# Side-chain swaps in a minibinder against a DUF1134 domain-containing protein

The target is a DUF1134 domain-containing protein: MRHICLAAAVLLAAPLAASADEISDSIEAALAAYNGGDVAGAKDELDYASQLLGQMKAQGMTDFLPPARDGWEREVDEPQSAAAFGGGVVAGATYTNGSDDVTVQLMADNAMVASMGAMFGSTAMMGSMGRLTRIGGEKFVSADGQITGFIGGRVLVQVSGSAPEAEKVAYLEMMDFDALKDF

Starting minibinder: NEEEVKEIEKNLKATPEDLEAFRKYLEKNPGAEEELEKLKDVDPSLYKRMKIAFEKFKAKVEKEEKQ

Co-folded model of the target and the binder:
């Protein structure tokens, strides 16, 4: 259903944000394993280092999430790699005002997102998905209580929740999409 | 007014350029449909909408290729 379920699964596996020393240690371990002829061990350490780098990038992506509006509270999701096992980054937050909620999710550095962004980037394709609208200078599609955009053809932005569309649009209008395109 | 209606219909329909761009994209990316199918487990609601749009454009491209 929503991406929140995948974020919860990653929380069981991940501690706090990775440090540069831990990433460096894992890369050095991979090189040592490779030099010793342990290809499987080298791959395991490289996979681990890659996962830690993804978490670091996901943490940086949280800076693009909007702040809570007056009367709302924000809970930022734990950063995670997209698809948990394949790479990419996911960042998100849930905003509540006591009656309604808004969830903002960002997904980047993922082959599925890049393919979808390239394929669905045209106005005609987006218009086939729902009602086109322009928010913060970027094209979005509204349908079924969700607002979706592919920023720069590389970042999936998805807004959902129980709140009326106007509240979801207000959160999107606070975002700096030009900065997000360069992330 | 007839001109206004025609303009709205033009903006809602895929142009020949849109269909050609979609066809070229599929040629360059033979795994595109498989990537779309991965979305089904991640975001079923978005998948449904994207799948409908994808199949609509695919059908239009196939219709033009017949004649």
């Amino acid at each position: 259903m929503r991406h929140i379920c995948l974020a919860a699964a990653v929380l069981l596996a991940a501690p706090l944000a990775a440090s540069a020393d831990e990433i460096s240690d894992s890369i050095e371990a991979a090189l040592a394993a490779y030099n010793g002829g342990d290809v499987a061990g080298a791959k395991d350490e490289l996979d681990y280092a890659s996962q830690l780098l993804g978490q670091m990038k996901a943490q940086g992506m949280t800076d693009f999430l909007p702040p809570a509006r007056d009367g709302w509270e924000r809970e930022v999701d734990e950063p995670q790699s997209a698809a948990a096992f394949g790479g990419g980054v996911v960042a998100g937050a849930t905003y509540t005002n006591g009656s309604d909620d808004v969830t903002v999710q960002l997904m980047a550095d993922n082959a599925m997102v890049a393919s979808m962004g390239a394929m669905f980037g045209s106005t005609a394709m987006m218009g086939s998905m729902g009602r086109l609208t322009r928010i913060g200078g970027e094209k979005f599609v509204s349908a079924d209580g969700q607002i979706t955009g592919f920023i720069g053809g590389r970042v999936l932005v998805q807004v959902s929740g129980s709140a009326p569309e106007a509240e979801k649009v207000a959160y999107l209008e606070m975002m700096d999409f030009d900065a997000l395109k360069d992330f | 007014n007839e001109e206004e209606v025609k303009e709205i219909e033009k903006n809602l329909k895929a142009t020949p350029e849109d269909l050609e761009a979609f066809r070229k994209y599929l040629e360059k990316n033979p795994g595109a449909e498989e990537e779309l199918e991965k979305l089904k487990d991640v975001d079923p609601s978005l998948y449904k909408r994207m799948k409908i749009a994808f199949e609509k454009f695919k059908a239009k491209v196939e219709k033009e290729e017949k004649q």

All structures and binding changes here are computed predictions, not lab measurements.

## Trial 1: V42→I/F57→W

Q: Does V42→I/F57→W bring stronger predicted binding than the starting design's?

A: Yes, predicted binding strengthens. Binder V42 only grazed the target, whereas the longer isoleucine rests against target F85. Tryptophan keeps phenylalanine's contacts with target A124 and M125 and adds a hydrogen bond to S128. Either swap could be responsible. This design becomes the parent, the best so far, on which new swaps are made.

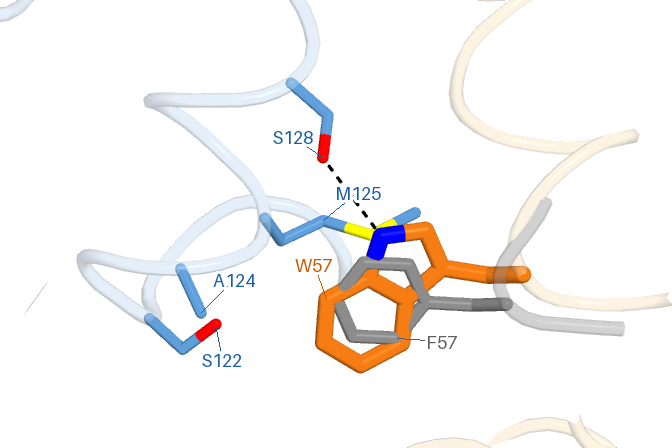
Binder F57→W, with the old side chain gray, the new one orange, and target A124, M125 and S128 blue. In every panel, a dashed line is a polar contact in that particular model; the description keeps to bonds found in a majority of the models.

## Trial 2: L12→Y/D18→Y/W57→F

Q: Does L12→Y/D18→Y/W57→F improve modelled binding?

A: No, it makes modelled binding worse. Binder Y12 adds contact with target G127, and binder Y18 hydrogen-bonds to the backbone of target M119. However, F57 cannot bond to target S128, and binder Y25 loses its bond to the backbone of target S115. The losses may outweigh the gains.

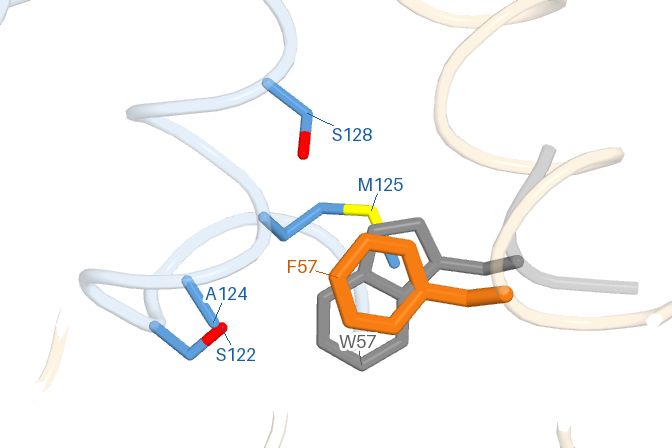
Binder W57→F beside target A124, M125 and S128.

## Trial 3: L36→Y/W57→M

Q: Is L36→Y/W57→M expected to bind more tightly or more loosely than the parent?

A: More loosely, by prediction. Binder L36 lay against target M116, but tyrosine merely brushes M112. Methionine at 57 keeps target M125 while giving up A124 and S128, so both swaps thin the interface.

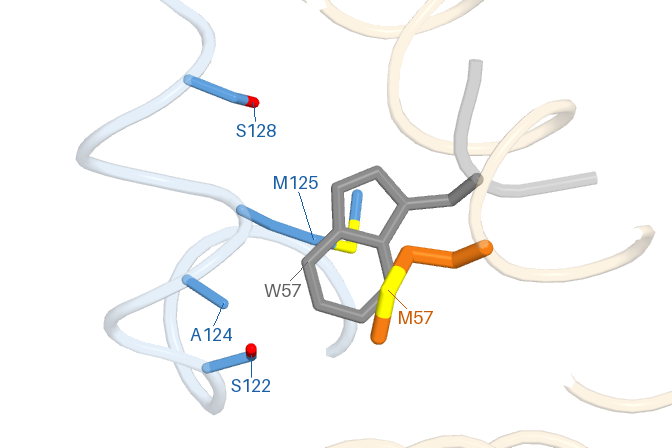
Binder W57→M near target A124, M125 and S128.

## Trial 4: N11→H/L36→F

Q: Does N11→H/L36→F strengthen predicted binding?

A: No, predicted binding weakens. In the parent, binder N11 hardly reaches the target, while L36 meets target M116. The variant cannot be placed reliably, so its contacts are unknown. Together with trial 3, this suggests that position 36 may not suit an aromatic ring.

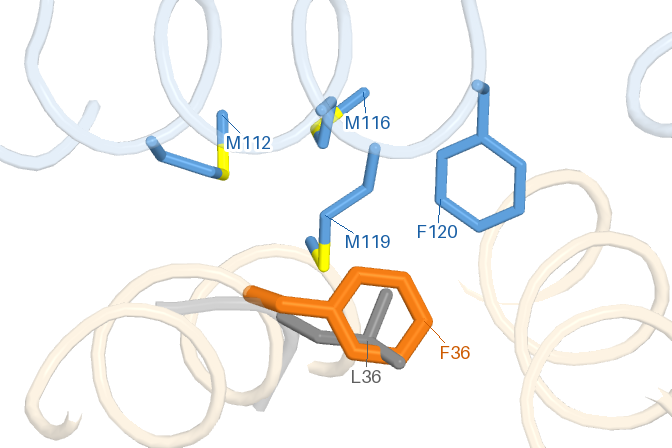
Binder L36→F with target M112, M116, M119 and F120.

## Trial 5: I42→L/D43→G/A53→F

Q: Does I42→L/D43→G/A53→F improve computed binding?

A: No, computed binding worsens. Leucine at 42 leaves target F85 for M107 and L156, and glycine removes aspartate's hydrogen bond to target Q158. Binder F53 reaches target M119, M125 and M129, but binder M50 and W57 lose contacts, perhaps crowded by the ring.

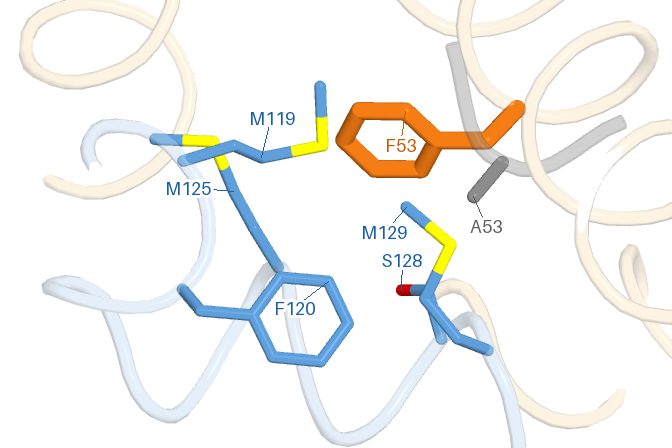
Binder A53→F among target M119, F120, M125, S128 and M129.

## Trial 6: E35→F/I42→V

Q: Is predicted binding tighter or looser with E35→F/I42→V?

A: It is predicted to be looser. Binder E35 touched target A111, M112 and S115 and hydrogen-bonded to the M112 backbone; phenylalanine retains only the packing against M112. Valine still reaches target F85, though it offers less nonpolar surface than isoleucine.

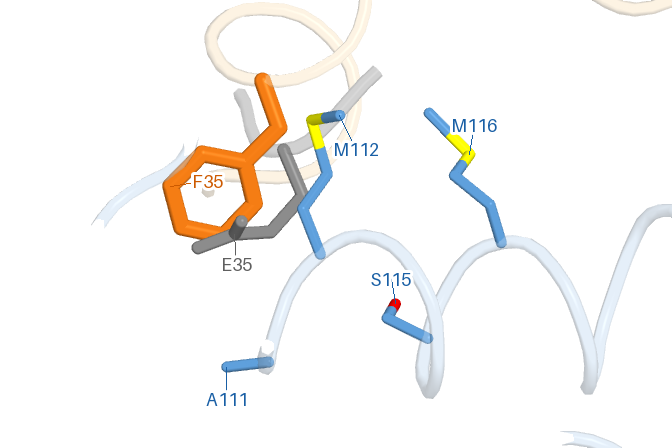
Binder E35→F beside target A111, M112 and S115.

## Trial 7: E35→S/I42→S

Q: Does E35→S/I42→S give stronger modelled binding than the parent's?

A: No, modelled binding weakens. Binder S35 touches only target M112, without the backbone bond, and binder S42 scarcely reaches target F85. Serine is probably too short to replace either residue.

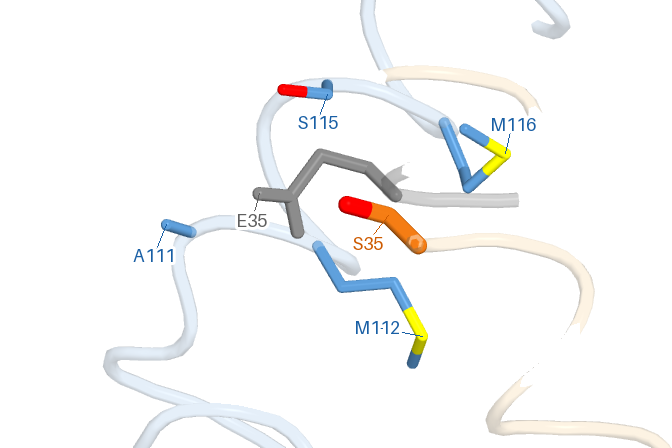
Binder E35→S beside target A111, M112 and S115.

## Trial 8: F22→A/F54→V

Q: Does F22→A/F54→V improve predicted binding?

A: No, it makes predicted binding far worse. Both binder phenylalanines covered target M119, with F22 also meeting target M125. No trustworthy arrangement emerges for the variant. Aromatic rings pair well with methionine, so shrinking both probably removes important packing, possibly within the binder too.

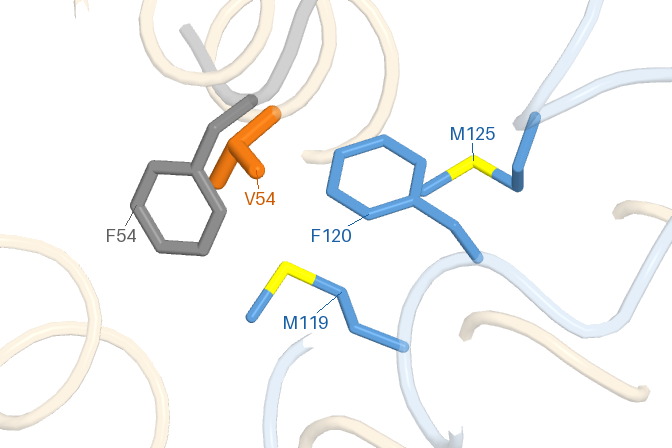
Binder F54→V near target M119, F120 and M125.

## Trial 9: D41→A/A53→V/F54→Y

Q: Should we expect D41→A/A53→V/F54→Y to bind more tightly or more loosely?

A: More tightly, by prediction. Binder V53 keeps alanine's contacts with target F120 and S128 and adds M125 and M129, plausibly filling spare room. Binder Y54 keeps a ring on target M119, while position 41 has no consistent contact before or after. No swap is isolated, and all three carry forward.

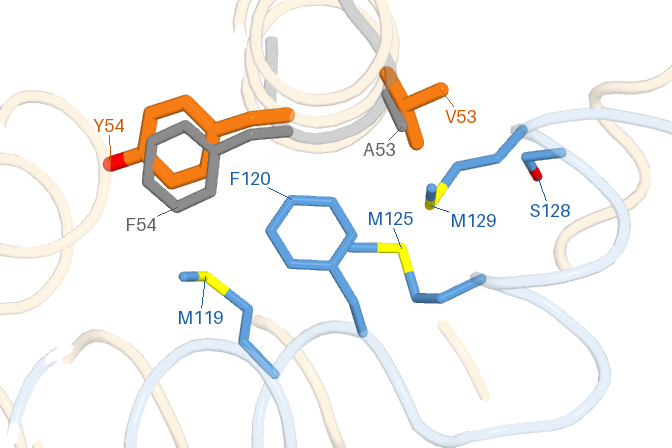
Binder A53→V/F54→Y with target M119, F120, M125, S128 and M129.

## Trial 10: E35→K/L39→F

Q: Does E35→K/L39→F bring stronger computed binding?

A: Yes, computed binding strengthens. Binder L39 met only target M112; phenylalanine also reaches M116 and L156. Lysine lacks glutamate's backbone hydrogen bond but still spans target M112 and S115. Broader nonpolar packing may offset losing that bond and the one from binder W57 to target S128. Both swaps join the parent.

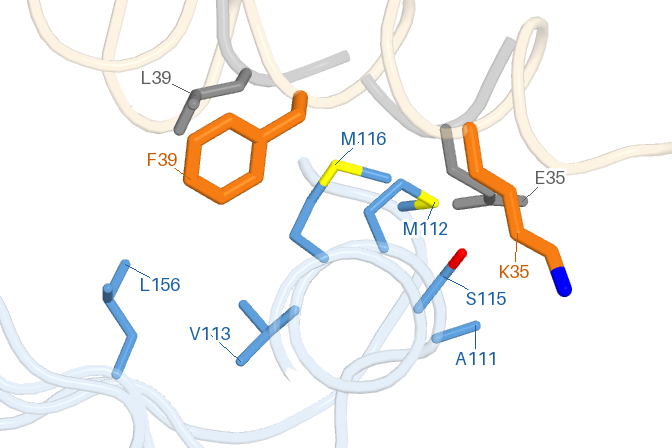
Binder E35→K/L39→F with target M112, S115, M116 and L156.

## Trial 11: K38→A/I42→Q

Q: Does K38→A/I42→Q improve modelled binding?

A: No, modelled binding gets worse. Alanine largely gives up lysine's contact with target M112. Glutamine still meets target F85 and M107, but its polar amide may suit them poorly. Binder Y25 also loses a hydrogen bond to target S115, and binder K35 loses its packing.

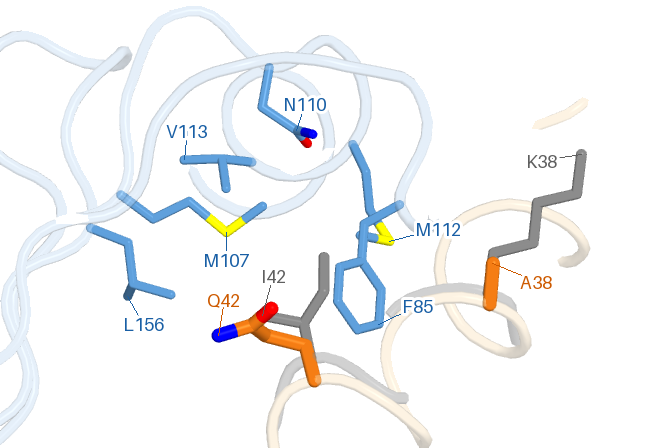
Binder K38→A/I42→Q near target F85, M107 and M112.

## Trial 12: F22→W/L46→R/R49→P

Q: Is F22→W/L46→R/R49→P predicted to bind more tightly or more loosely?

A: Far more loosely, by prediction. In the parent, binder F22 meets target M119 and M125, binder L46 meets target T148 and F150, and binder R49 forms a salt bridge with target D144. The variant's placement is uncertain. An oversized ring, a buried charge or a helix-breaking proline could each be responsible.

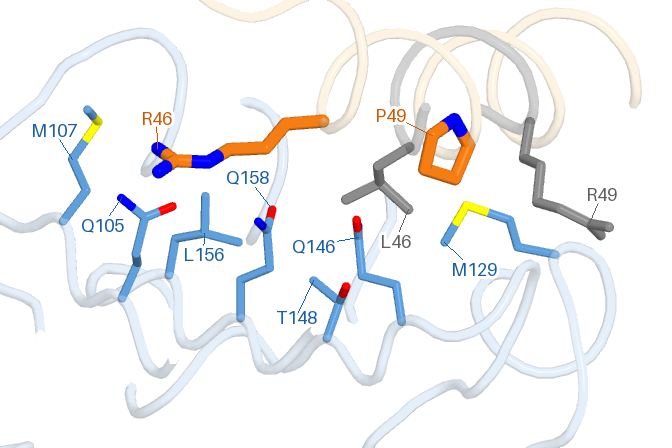
Binder L46→R/R49→P, laid onto the parent's pose, near target M129, Q146 and T148.

## Trial 13: E4→R/L26→F/L46→R

Q: Does E4→R/L26→F/L46→R strengthen predicted binding?

A: No, predicted binding weakens greatly. Binder E4 sat near the like-charged target D144, and binder L26 only skimmed target M119. The new contacts cannot be read with confidence. L46→R, shared with trial 12, is a suspect because it puts charge beside target F150, but it is never tested alone.

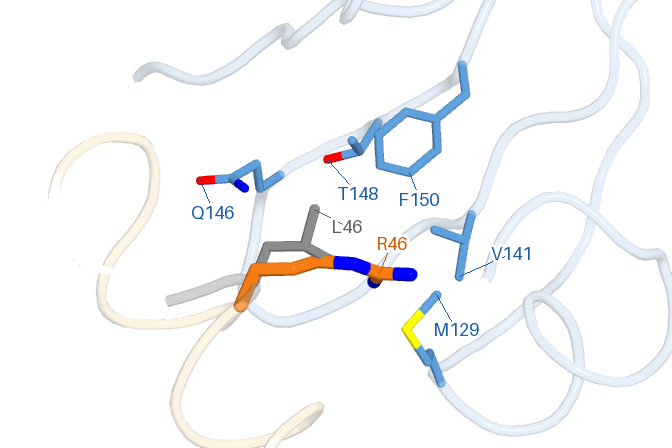
Binder L46→R, laid onto the parent's pose, near target M129, T148 and F150.

## Trial 14: R49→F/M50→F

Q: Does R49→F/M50→F improve computed binding?

A: No, it makes computed binding worse. Binder F50 keeps methionine's partners and adds target F150. Binder F49, however, cannot reproduce arginine's salt bridge to target D144 or its hydrogen bond to the M129 backbone. Binder Y25 and D43 also lose hydrogen bonds, and the added packing apparently fails to compensate.

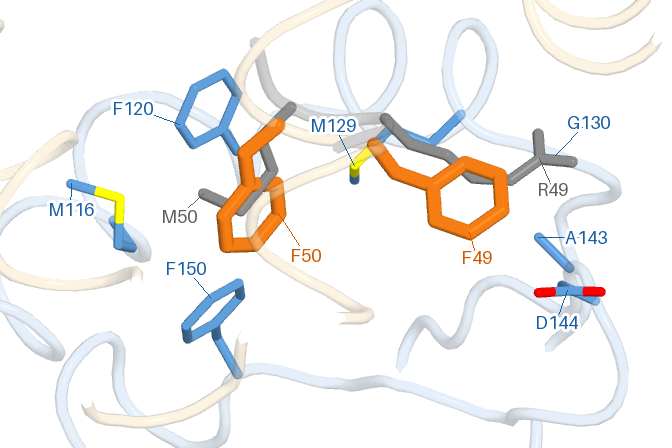
Binder R49→F/M50→F with target F120, M129, D144 and F150.

## Trial 15: V5→L/E64→L

Q: Is modelled binding tighter or looser with V5→L/E64→L?

A: It is modelled as tighter. Neither binder position touches the target consistently, before or after. Binder L46 gains contact with target M129, but the contacts do not clearly explain the result. Both swaps are kept.

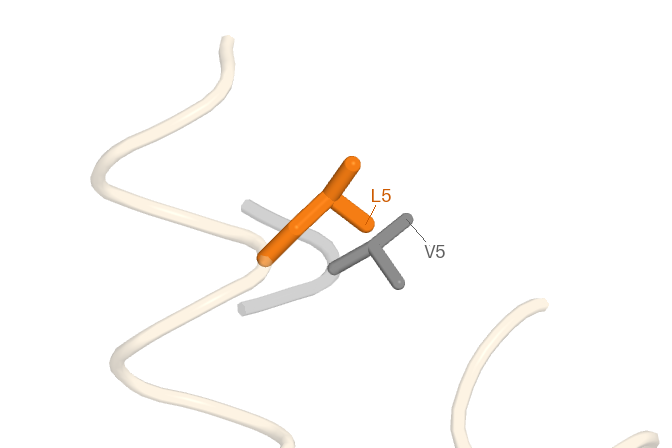
Binder V5→L, with no target residue close enough to draw.

## Trial 16: A32→Y/A41→L

Q: Does A32→Y/A41→L bring stronger predicted binding than the parent's?

A: No, predicted binding weakens. Binder A32 touched only target M119; tyrosine adds S115, M116 and F120 and bonds to the S115 backbone. Yet binder Y25 loses its hydrogen bonds to that serine, suggesting that the tyrosines compete. Position 41 meets target F85 either way.

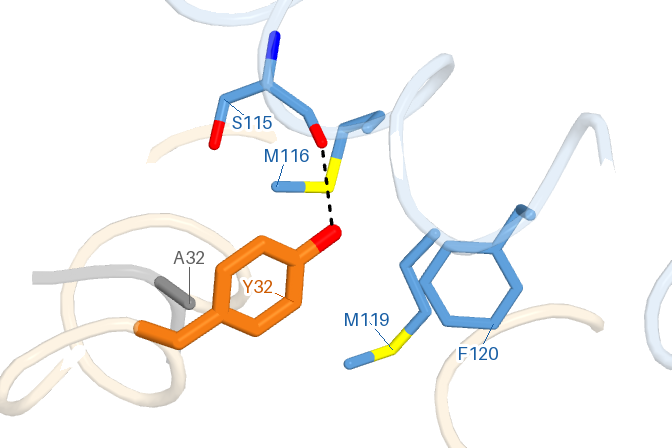
Binder A32→Y with target S115, M116, M119 and F120.

## The final design

The best design comes from trial 15 and is predicted to bind far better than the start. It carries V5→L/E35→K/L39→F/D41→A/V42→I/A53→V/F54→Y/F57→W/E64→L.

Final sequence: NEEELKEIEKNLKATPEDLEAFRKYLEKNPGAEEKLEKFKAIDPSLYKRMKIVYEKWKAKVEKLEKQ

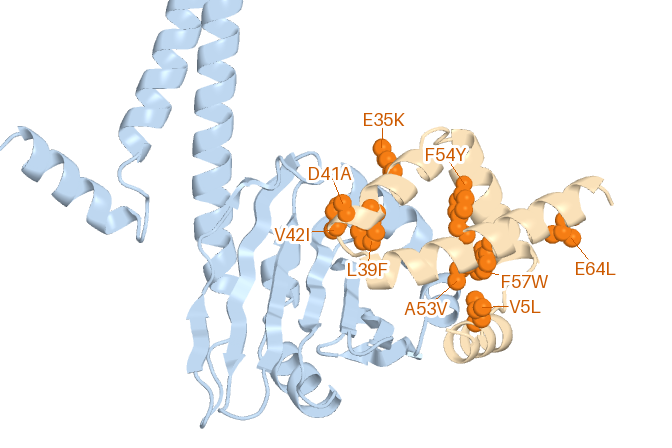
The final complex, with the target pale blue, the binder pale orange and side chains that differ from the start as orange spheres.

## What this target wants from a binder

The predictions favor nonpolar coverage of the target's methionine-rich helices, although grouped swaps leave each position's role an inference. On the binder, that means aromatic rings at 22, 39, 54 and 57, leucine at 36 and 46, methionine at 50, compact valine at 53, and isoleucine at 42 against target F85. Long side chains at binder 35 and 38 reach target M112.

They also favor keeping the polar links from binder Y25 to target S115, binder D43 to target Q146 and Q158, and binder R49 to target D144.

The predictions argue against shrinking binder 22 and 54 together, charge at 46, proline at 49, polar residues at 42, and rings at 32, 35, 36 or 53. Extra bulk appears most useful where it adds packing without displacing its neighbors.